# Side-Chain Chemistry at the Face of a DUF3081 Domain-Containing Protein

A lone aspartate on a helical face is the most distinctive feature of this site: the hydrophobic side chains around it offer nothing to pair with a charge, and it does. The target is a DUF3081 domain-containing protein from Neptuniibacter, and the binder is a 91-residue minibinder. Structures and binding effects alike are plausible model predictions that no experiment has checked.

Target sequence: MYSEKELKVDLVKTLSVFNTVLDHGEKLSDGHYLYSGIQAKHDQDGYTLTLLDSQVTLNLFFHNKYQAQFERRSHFDEFLHKIERIYHKHH

Starting binder sequence: QHPIELGDEEGIFILVEYDPKKDKFNIVAFAREENFESVARFFGLNPEEVKTAEDLVRALRRKFKGIKVTPRQSGALHKFKMEIPEEEYNQ

Here is the predicted structure of the unmutated complex.
Amino acid sequence: MYSEKELKVDLVKTLSVFNTVLDHGEKLSDGHYLYSGIQAKHDQDGYTLTLLDSQVTLNLFFHNKYQAQFERRSHFDEFLHKIERIYHKHH
Amino acid sequence: QHPIELGDEEGIFILVEYDPKKDKFNIVAFAREENFESVARFFGLNPEEVKTAEDLVRALRRKFKGIKVTPRQSGALHKFKMEIPEEEYNQ
């Protein structure tokens, strides 16, 4: 329910981590890739890239737009912390 | 670490990262086929000559000596993972 109008997401690190999850992750039975507590997927038509965990969904759109869904800000902060950790492990 | 570009071109996601240990750029592009001309424009290729993934790979190999390019497709989304020597990318 939140977008770049309300949130500050580092899209550089986020897209890097999306690719890392695809490259190093385990493919689950539902087709998602899982790496270090973050799942990655994309829609069949190729318009949306998605990163998620059990509490947060982050959708990436063209033109550097994004939308996040979460119940509590602390869940989103924890999610971003995982993104940061994965990014720094691979850089 | 060299800055990362997030394309604002129609219909693509693109990430450029510099690896100073190997003097190369690591680049990943995600695009639908109809938007391959946007990828071509990003790299300074002729968009009129890039219709398929094979066309794009061929054009990239022609422009960047020593490039490693790996195309993949999942649904309508194509992924191009690239490694380009620094001197070729910055020419």

The aspartate is target Asp23, and in the starting design binder Lys79 and Lys81 both form salt bridges with it. Nearby, binder Ile4, Leu6, Phe13 and Phe30 cover a greasy surface made of target helix residues (Leu11, Val12, Leu15, Phe18, Leu22) and strand residues (Leu49, Leu60, Phe61, Phe62). At one edge, binder Arg32, Ser74, Ala76 and Leu77 meet the target segment from His42 to Tyr47. At the other, binder Glu10 and Glu17 reach target His63 and His91. Each variant below is compared with the parent, the best design so far, and replaces it only if predicted to bind better.

## The Asn19 contact and the histidine edge

The first variant carries Val28→Ala. Val28 lies on the binder's third strand, where its side chain rests against target Asn19. Tagged Val28→Ala, the binder is now predicted to bind the target less readily, and the parent is kept. Ala28 hardly reaches Asn19, and contacts from Leu6 to Val12, Glu10 to His63 and Phe13 to Leu15 also disappear. The likely reason is size: alanine is too small to fill the space valine occupied.

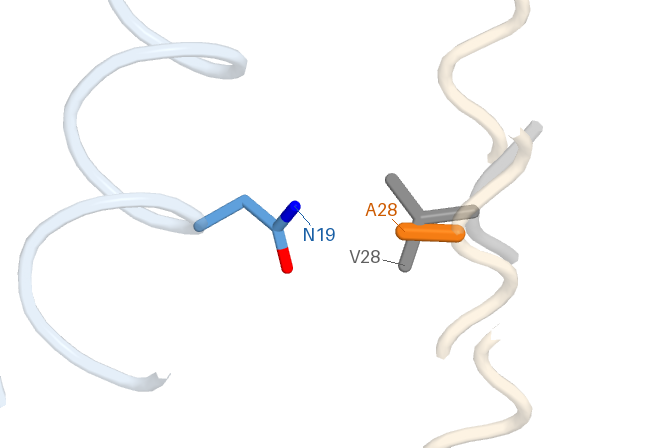
Close-up of Val28→Ala near target Asn19, with the old side chain in gray, the new one in orange and the target's residues in blue. Only one of the repeated predictions is pictured each time, with dashes for its possible hydrogen bonds; a bond that most other predictions lack is treated as absent in the text.

The next variant combines Glu10→Asp + Glu17→Lys. In the parent, Glu10 hydrogen-bonds to target His63, while Glu17 both hydrogen-bonds to and lies against target His91. Applied to the parent, the pair is predicted to disfavor binding strongly. Yet Asp10 still bonds to His63 and Lys17 still engages His91, so the direct contacts do not explain the size of the drop. Reversing the charge beside a histidine, which can itself carry positive charge, may contribute, but the two mutations are not separated.

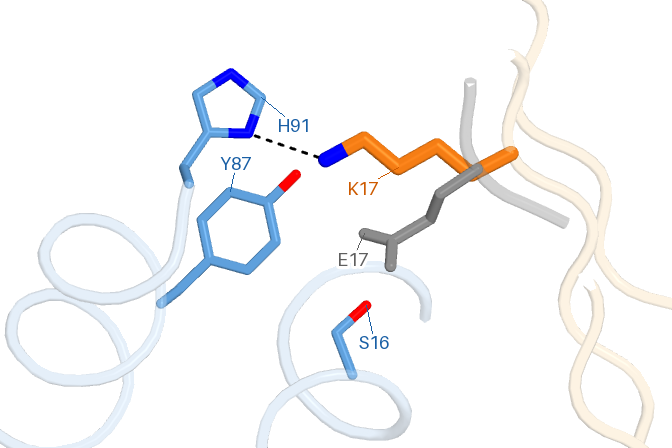
Close-up of Glu17→Lys, with target Ser16, Tyr87 and His91.

## The His42 to Tyr47 segment

Leu77→Ile is a subtle change on the binder's fifth strand. Leu77 sits against target His42 and Gly46, and isoleucine has the same size and greasiness but a different branching pattern. Status of Leu77→Ile: predicted affinity is greatly diminished versus the parent. Ile77 touches the same two residues, and Ser74 gains a backbone hydrogen bond to His42, while Phe13 loses Leu15. The contacts account for little of so large a loss; a poorer fit of the differently shaped side chain is a possible cause.

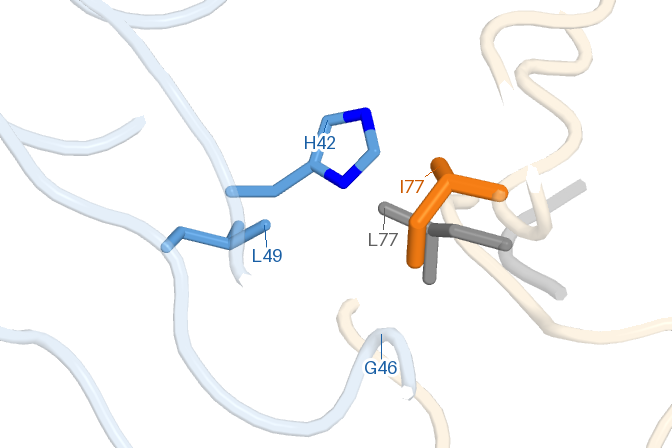
Close-up of Leu77→Ile, with target His42, Gly46 and Leu49.

Ser74→Asn tests the neighboring strand. The serine side chain hydrogen-bonds to target His42, and asparagine is also polar but larger. The model suggests that Ser74→Asn leaves affinity for the target lower than before. The bond to His42 now comes from the backbone of residue 74 rather than its side chain, and Ala76 loses its backbone-to-backbone bond with target Gln44. New contacts elsewhere, including Phe13 with Tyr47, do not make up the difference. The bulkier side chain probably suits this tight spot less well.

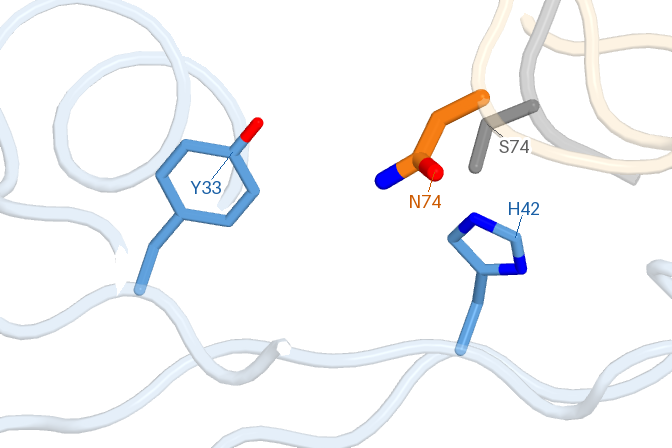
Close-up of Ser74→Asn, with target Tyr33 and His42.

Arg32→Tyr replaces a long, positively charged side chain with an aromatic one. Arg32 hydrogen-bonds to the backbone of target Asp45 and to Tyr47, and also lies along Gly46 and Tyr47. Predicted affinity for the Arg32→Tyr variant goes down sharply. Tyr32 finds other partners, bonding to His42 and to the backbone of Asp43 while still touching Gly46, but the links to Asp45 and Tyr47 are gone, as are Glu17's contacts with His91. A likely factor is charge: tyrosine brings none to a segment that holds two aspartates, Asp43 and Asp45.

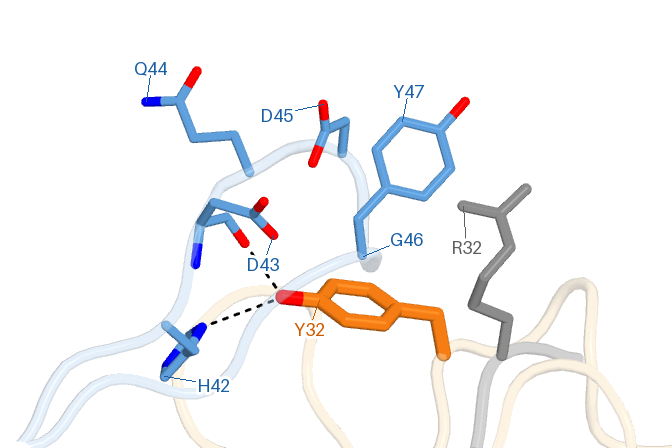
Close-up of Arg32→Tyr, with target His42, Asp43, Gln44, Asp45, Gly46 and Tyr47.

## The acidic spot and the Asp45 rim

Lys79→Arg returns to target Asp23. Lys79, on the fifth strand, makes a salt bridge with Asp23 and a hydrogen bond to Asn19. Binding was evaluated computationally for Lys79→Arg, which is predicted to help, so this variant becomes the parent. Arg79 keeps both of the lysine's interactions. Around it, Lys81 lies closer against Asp23, Leu6 reaches Asn64 and Phe30 reaches Leu15. Arginine holds the same charge on a broader group with more hydrogen-bonding capacity, which plausibly suits a site offering both an acid and an amide.

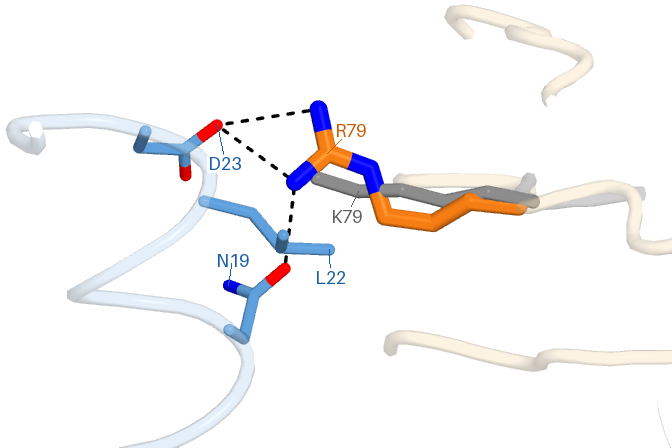
Close-up of Lys79→Arg, with target Asn19, Leu22 and Asp23.

Ala76→Lys adds a charge at the rim. Ala76 shares a backbone-to-backbone hydrogen bond with target Gln44 and touches Asp45. Tagged Ala76→Lys, the binder is predicted to bind the target about as before, and the parent is unchanged. Lys76 keeps both contacts and adds a salt bridge with Asp45. The new attraction may be offset by the cost of taking two charged groups partly out of water.

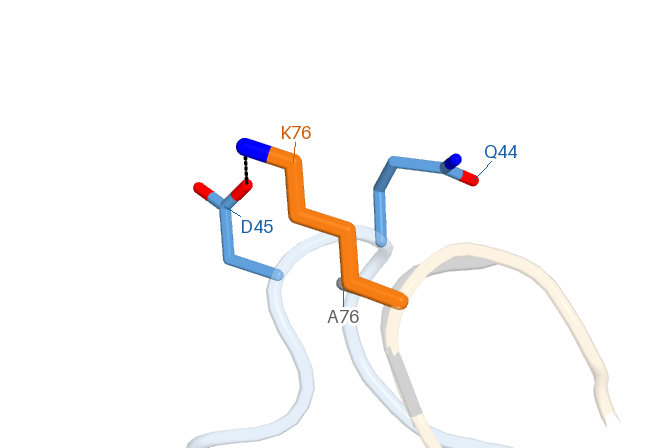
Close-up of Ala76→Lys, with target Gln44 and Asp45.

## The aromatic strand

Phe13→Gln + Ala76→Leu changes the center and the rim together. Phe13, on the second strand, is buried among target Leu15, Leu49, Leu60, Phe61 and Phe62; Ala76 has the contacts just described. Applied to the parent, the pair is predicted to disfavor binding by a wide margin. Gln13 bonds to the backbone of Phe61 but otherwise touches only Phe62, and Leu76 gives up the bond with Gln44. A polar side chain in a greasy pocket is a probable cause, though the leucine may share the blame.

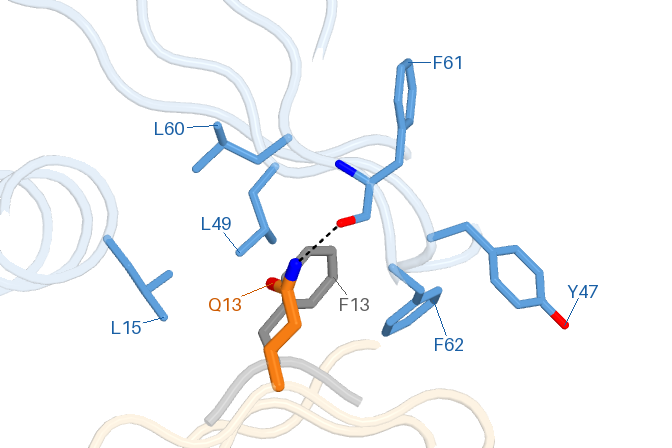
Close-up of Phe13→Gln, with target Leu15, Tyr47, Leu49, Leu60, Phe61 and Phe62.

Asp8→Met + Phe13→Leu makes both positions hydrophobic. In the parent, Asp8 hydrogen-bonds to target His63, and Phe13 fills the pocket as before. Status of Asp8→Met + Phe13→Leu: predicted affinity is far below the parent's. Met8 gains contact with Leu11 and Asn64 but drops the bond to His63, while Leu13 keeps Leu15, Leu49 and Phe62 and leaves Leu60 and Phe61. Leucine is greasy but smaller than phenylalanine and lacks its ring, so lost coverage is a reasonable suspicion; this variant cannot divide the loss between its two mutations.

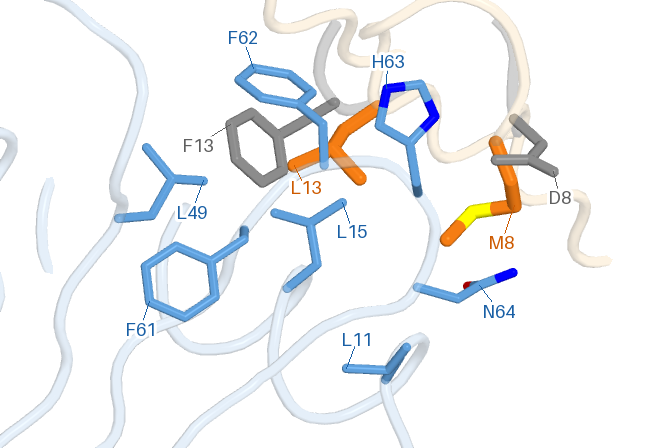
Close-up of Phe13→Leu and Asp8→Met, with target Leu11, Leu15, Leu49, Phe61, Phe62, His63 and Asn64.

## The Phe18 pocket and the binder's helices

Phe30→Thr + Leu77→Tyr alters two strand positions. Phe30 nestles among target Leu15, Phe18, Leu22 and Leu49, and Leu77 covers His42 and Gly46. The model suggests that the pair leaves affinity for the target much lower than before. Tyr77 gains Leu49 and hydrogen-bonds to the backbone of Gly46 and Tyr47, but Thr30 makes only a faint contact with Asn19. The likeliest weakness is the small, partly polar threonine where a large ring had been, although the tyrosine's share is unknown.

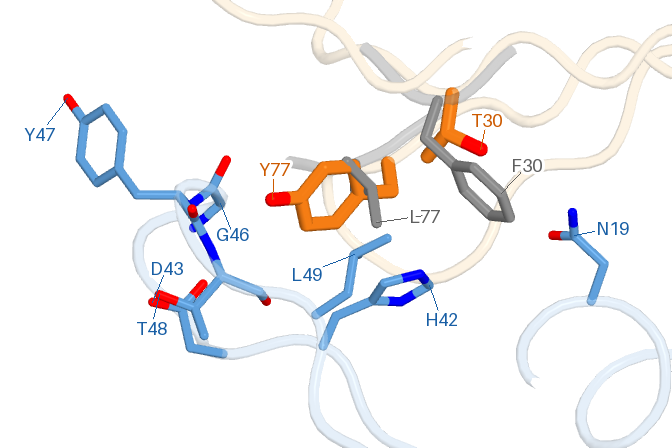
Close-up of Leu77→Tyr and Phe30→Thr, with target Asn19, His42, Asp43, Gly46, Tyr47, Thr48 and Leu49.

Phe43→Leu + Lys63→Arg moves to the binder's two helices, where neither original residue has a lasting contact with the target. Predicted affinity for the Phe43→Leu + Lys63→Arg variant goes up, and it becomes the new parent. Leu43 and Arg63 do not settle against the target either, so the contacts offer no explanation. Any benefit would have to be indirect, and neither mutation can be credited alone.

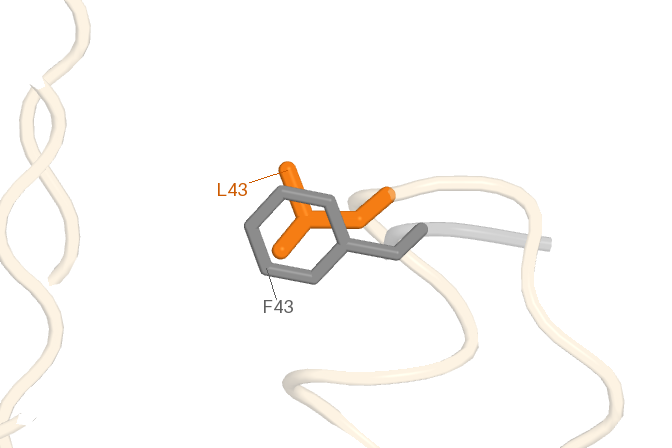
Close-up of Phe43→Leu, where no target residue is close enough to be drawn.

## The aromatic strand and the rim together

Phe13→Arg + Ala76→Lys places a positive charge in the Phe13 pocket and another at the rim. The old residues touch the same pocket and rim residues as before. Binding was evaluated computationally for this pair, which is predicted to hurt it. Arg13 still lies along Leu15, Leu49 and Phe62 and bonds to the backbone of Tyr47, but loses Leu60 and Phe61; Lys76 pairs with Asp45 again. Since Ala76→Lys is predicted to be neutral by itself in the earlier parent, suspicion falls on the charged side chain among hydrophobic neighbors.

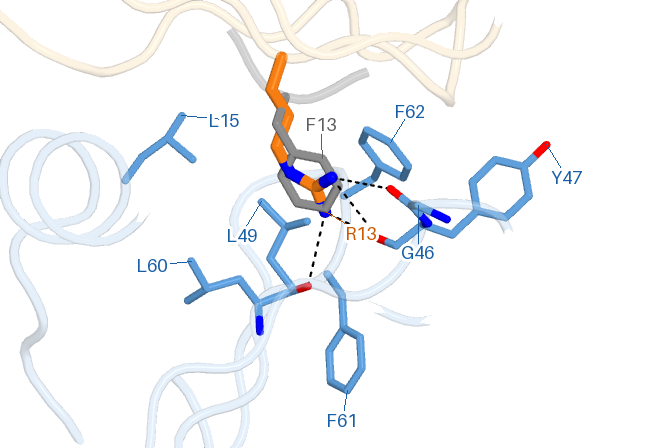
Close-up of Phe13→Arg, with target Leu15, Gly46, Tyr47, Leu49, Leu60, Phe61 and Phe62.

Ser74→Ala + Ala76→Val trims one rim residue and enlarges another. Ser74 supplies its side-chain bond to target His42, and Ala76 its backbone bond with Gln44. Tagged Ser74→Ala + Ala76→Val, the binder is predicted to bind the target less readily. Ala74 reaches His42 through its backbone only, and Val76 still touches Asp45 but no longer bonds to Gln44. Fewer polar links along the rim may explain the loss, with the two mutations left unseparated.

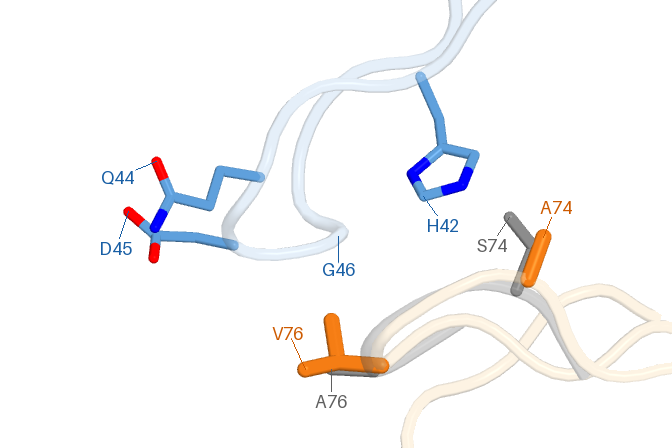
Close-up of Ala76→Val and Ser74→Ala, with target His42, Gln44, Asp45 and Gly46.

Phe13→Arg + Arg72→Lys puts arginine in the pocket again, this time with a change at Arg72, a fourth-strand residue without a steady target contact. Applied to the parent, the pair is predicted to disfavor binding. Arg13 bonds to the backbone of Tyr47 and Leu60 and keeps Leu15, Leu49 and Phe62, while Lys72 only grazes Leu22 and Tyr33. Contacts with His63 and Asn64 from Glu10, Gly7 and Leu6 are lost. Charge in a greasy pocket again fits the result, without excluding a part for Lys72.

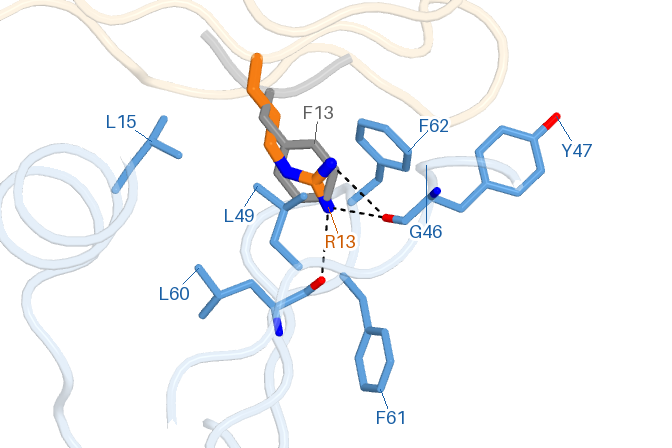
Close-up of Phe13→Arg, with target Leu15, Gly46, Tyr47, Leu49, Leu60, Phe61 and Phe62.

Phe13→Leu now appears by itself, exchanging the ring that touches Leu15, Leu49, Leu60, Phe61 and Phe62 for a smaller hydrophobic group. Status of Phe13→Leu: predicted affinity is greatly diminished versus the parent. Leu13 keeps only Leu15 and Phe62, and hydrogen bonds from Gly7 to Asn64 and Asp8 to His63 vanish as well. With no second mutation to share the blame, the result suggests that greasiness alone is not enough here; the size of the aromatic ring matters too.

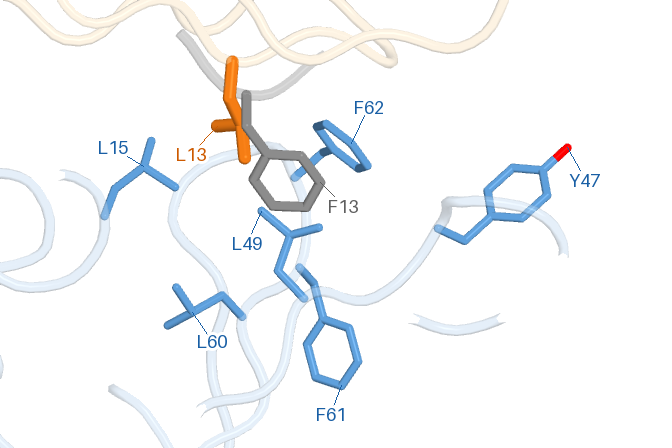
Close-up of Phe13→Leu, with target Leu15, Tyr47, Leu49, Leu60, Phe61 and Phe62.

Ala76→Lys is also tried alone in the current parent, where Ala76 has its usual contacts with Gln44 and Asp45. The model suggests that Ala76→Lys leaves affinity for the target about where it was. Lys76 again keeps those contacts and adds the salt bridge with Asp45. As in the earlier parent, the extra charge pair seems to bring little net gain.

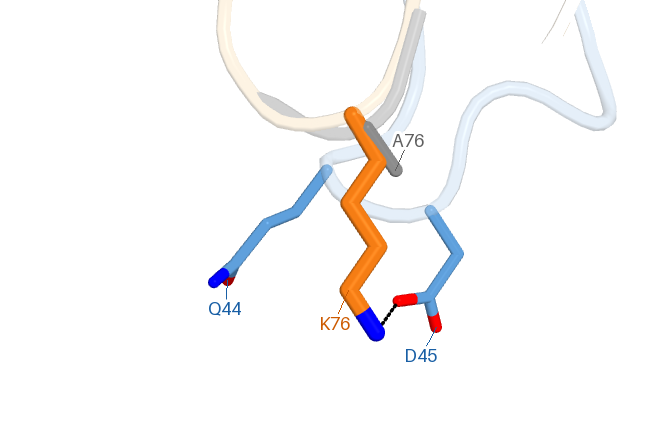
Close-up of Ala76→Lys, with target Gln44 and Asp45.

## The Phe18 pocket

Phe30→Met swaps the ring that touches target Leu15, Phe18, Leu22 and Leu49 for a flexible, unbranched hydrophobic chain. Predicted affinity for the Phe30→Met variant goes down, so the parent stands. Met30 holds on to Leu15, Phe18 and Leu49 but drops Leu22, which Arg79 now touches instead. Methionine is hydrophobic enough, but it probably fills the pocket less completely than a rigid aromatic ring.

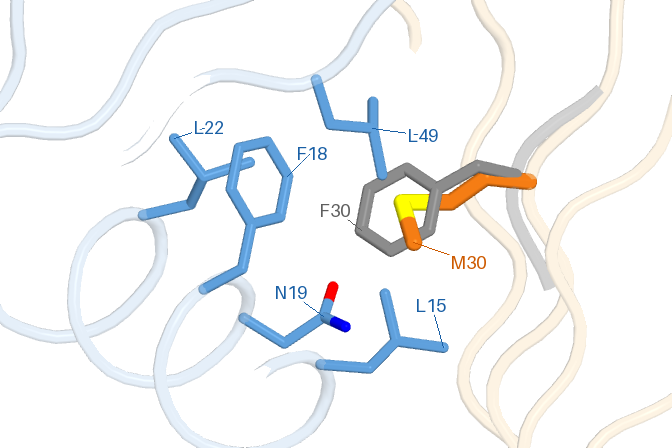
Close-up of Phe30→Met, with target Leu15, Phe18, Asn19, Leu22 and Leu49.

## The overall best design

The best design is the parent carrying Lys79→Arg + Phe43→Leu + Lys63→Arg, and it is predicted to bind far better than the starting design.

Final binder sequence: QHPIELGDEEGIFILVEYDPKKDKFNIVAFAREENFESVARFLGLNPEEVKTAEDLVRALRRRFKGIKVTPRQSGALHRFKMEIPEEEYNQ

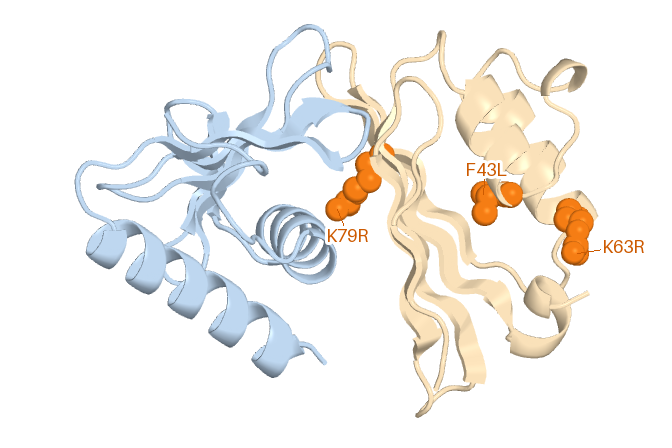
The whole final complex, with the target in pale blue, the binder in pale orange and the side chains that differ from the start as orange spheres.

## What this target wants from a binder

The predictions favor a large aromatic ring at binder position 13, against target Leu15, Leu49, Leu60, Phe61 and Phe62. Leucine alone is costly there, and every variant with glutamine or arginine also loses, though always alongside a second mutation. Position 30 likewise favors phenylalanine among Leu15, Phe18, Leu22 and Leu49: methionine is weaker, and threonine fares badly in a pair. Position 28 favors valine over alanine beside Asn19.

Next to Asp23 and Asn19, position 79 favors a positive charge, with arginine predicted to be better than lysine. Position 32 favors arginine over tyrosine for its links to Asp45 and Tyr47.

Along the rim, position 77 favors leucine over isoleucine, for reasons the contacts leave unclear, and position 74 favors serine over asparagine. Position 76 tolerates lysine but gains nothing clear from it; leucine and valine there appear only in losing pairs. At the histidine edge, keeping Glu10 and Glu17 is the safer choice, since the one variant that changes them loses heavily without showing which matters.

What to avoid, then, is polarity, charge or reduced bulk in the aromatic pockets, and any assumption that one more salt bridge must help. The helix pair at positions 43 and 63 adds a caution: a predicted gain can arise away from the interface, where contacts alone cannot explain it.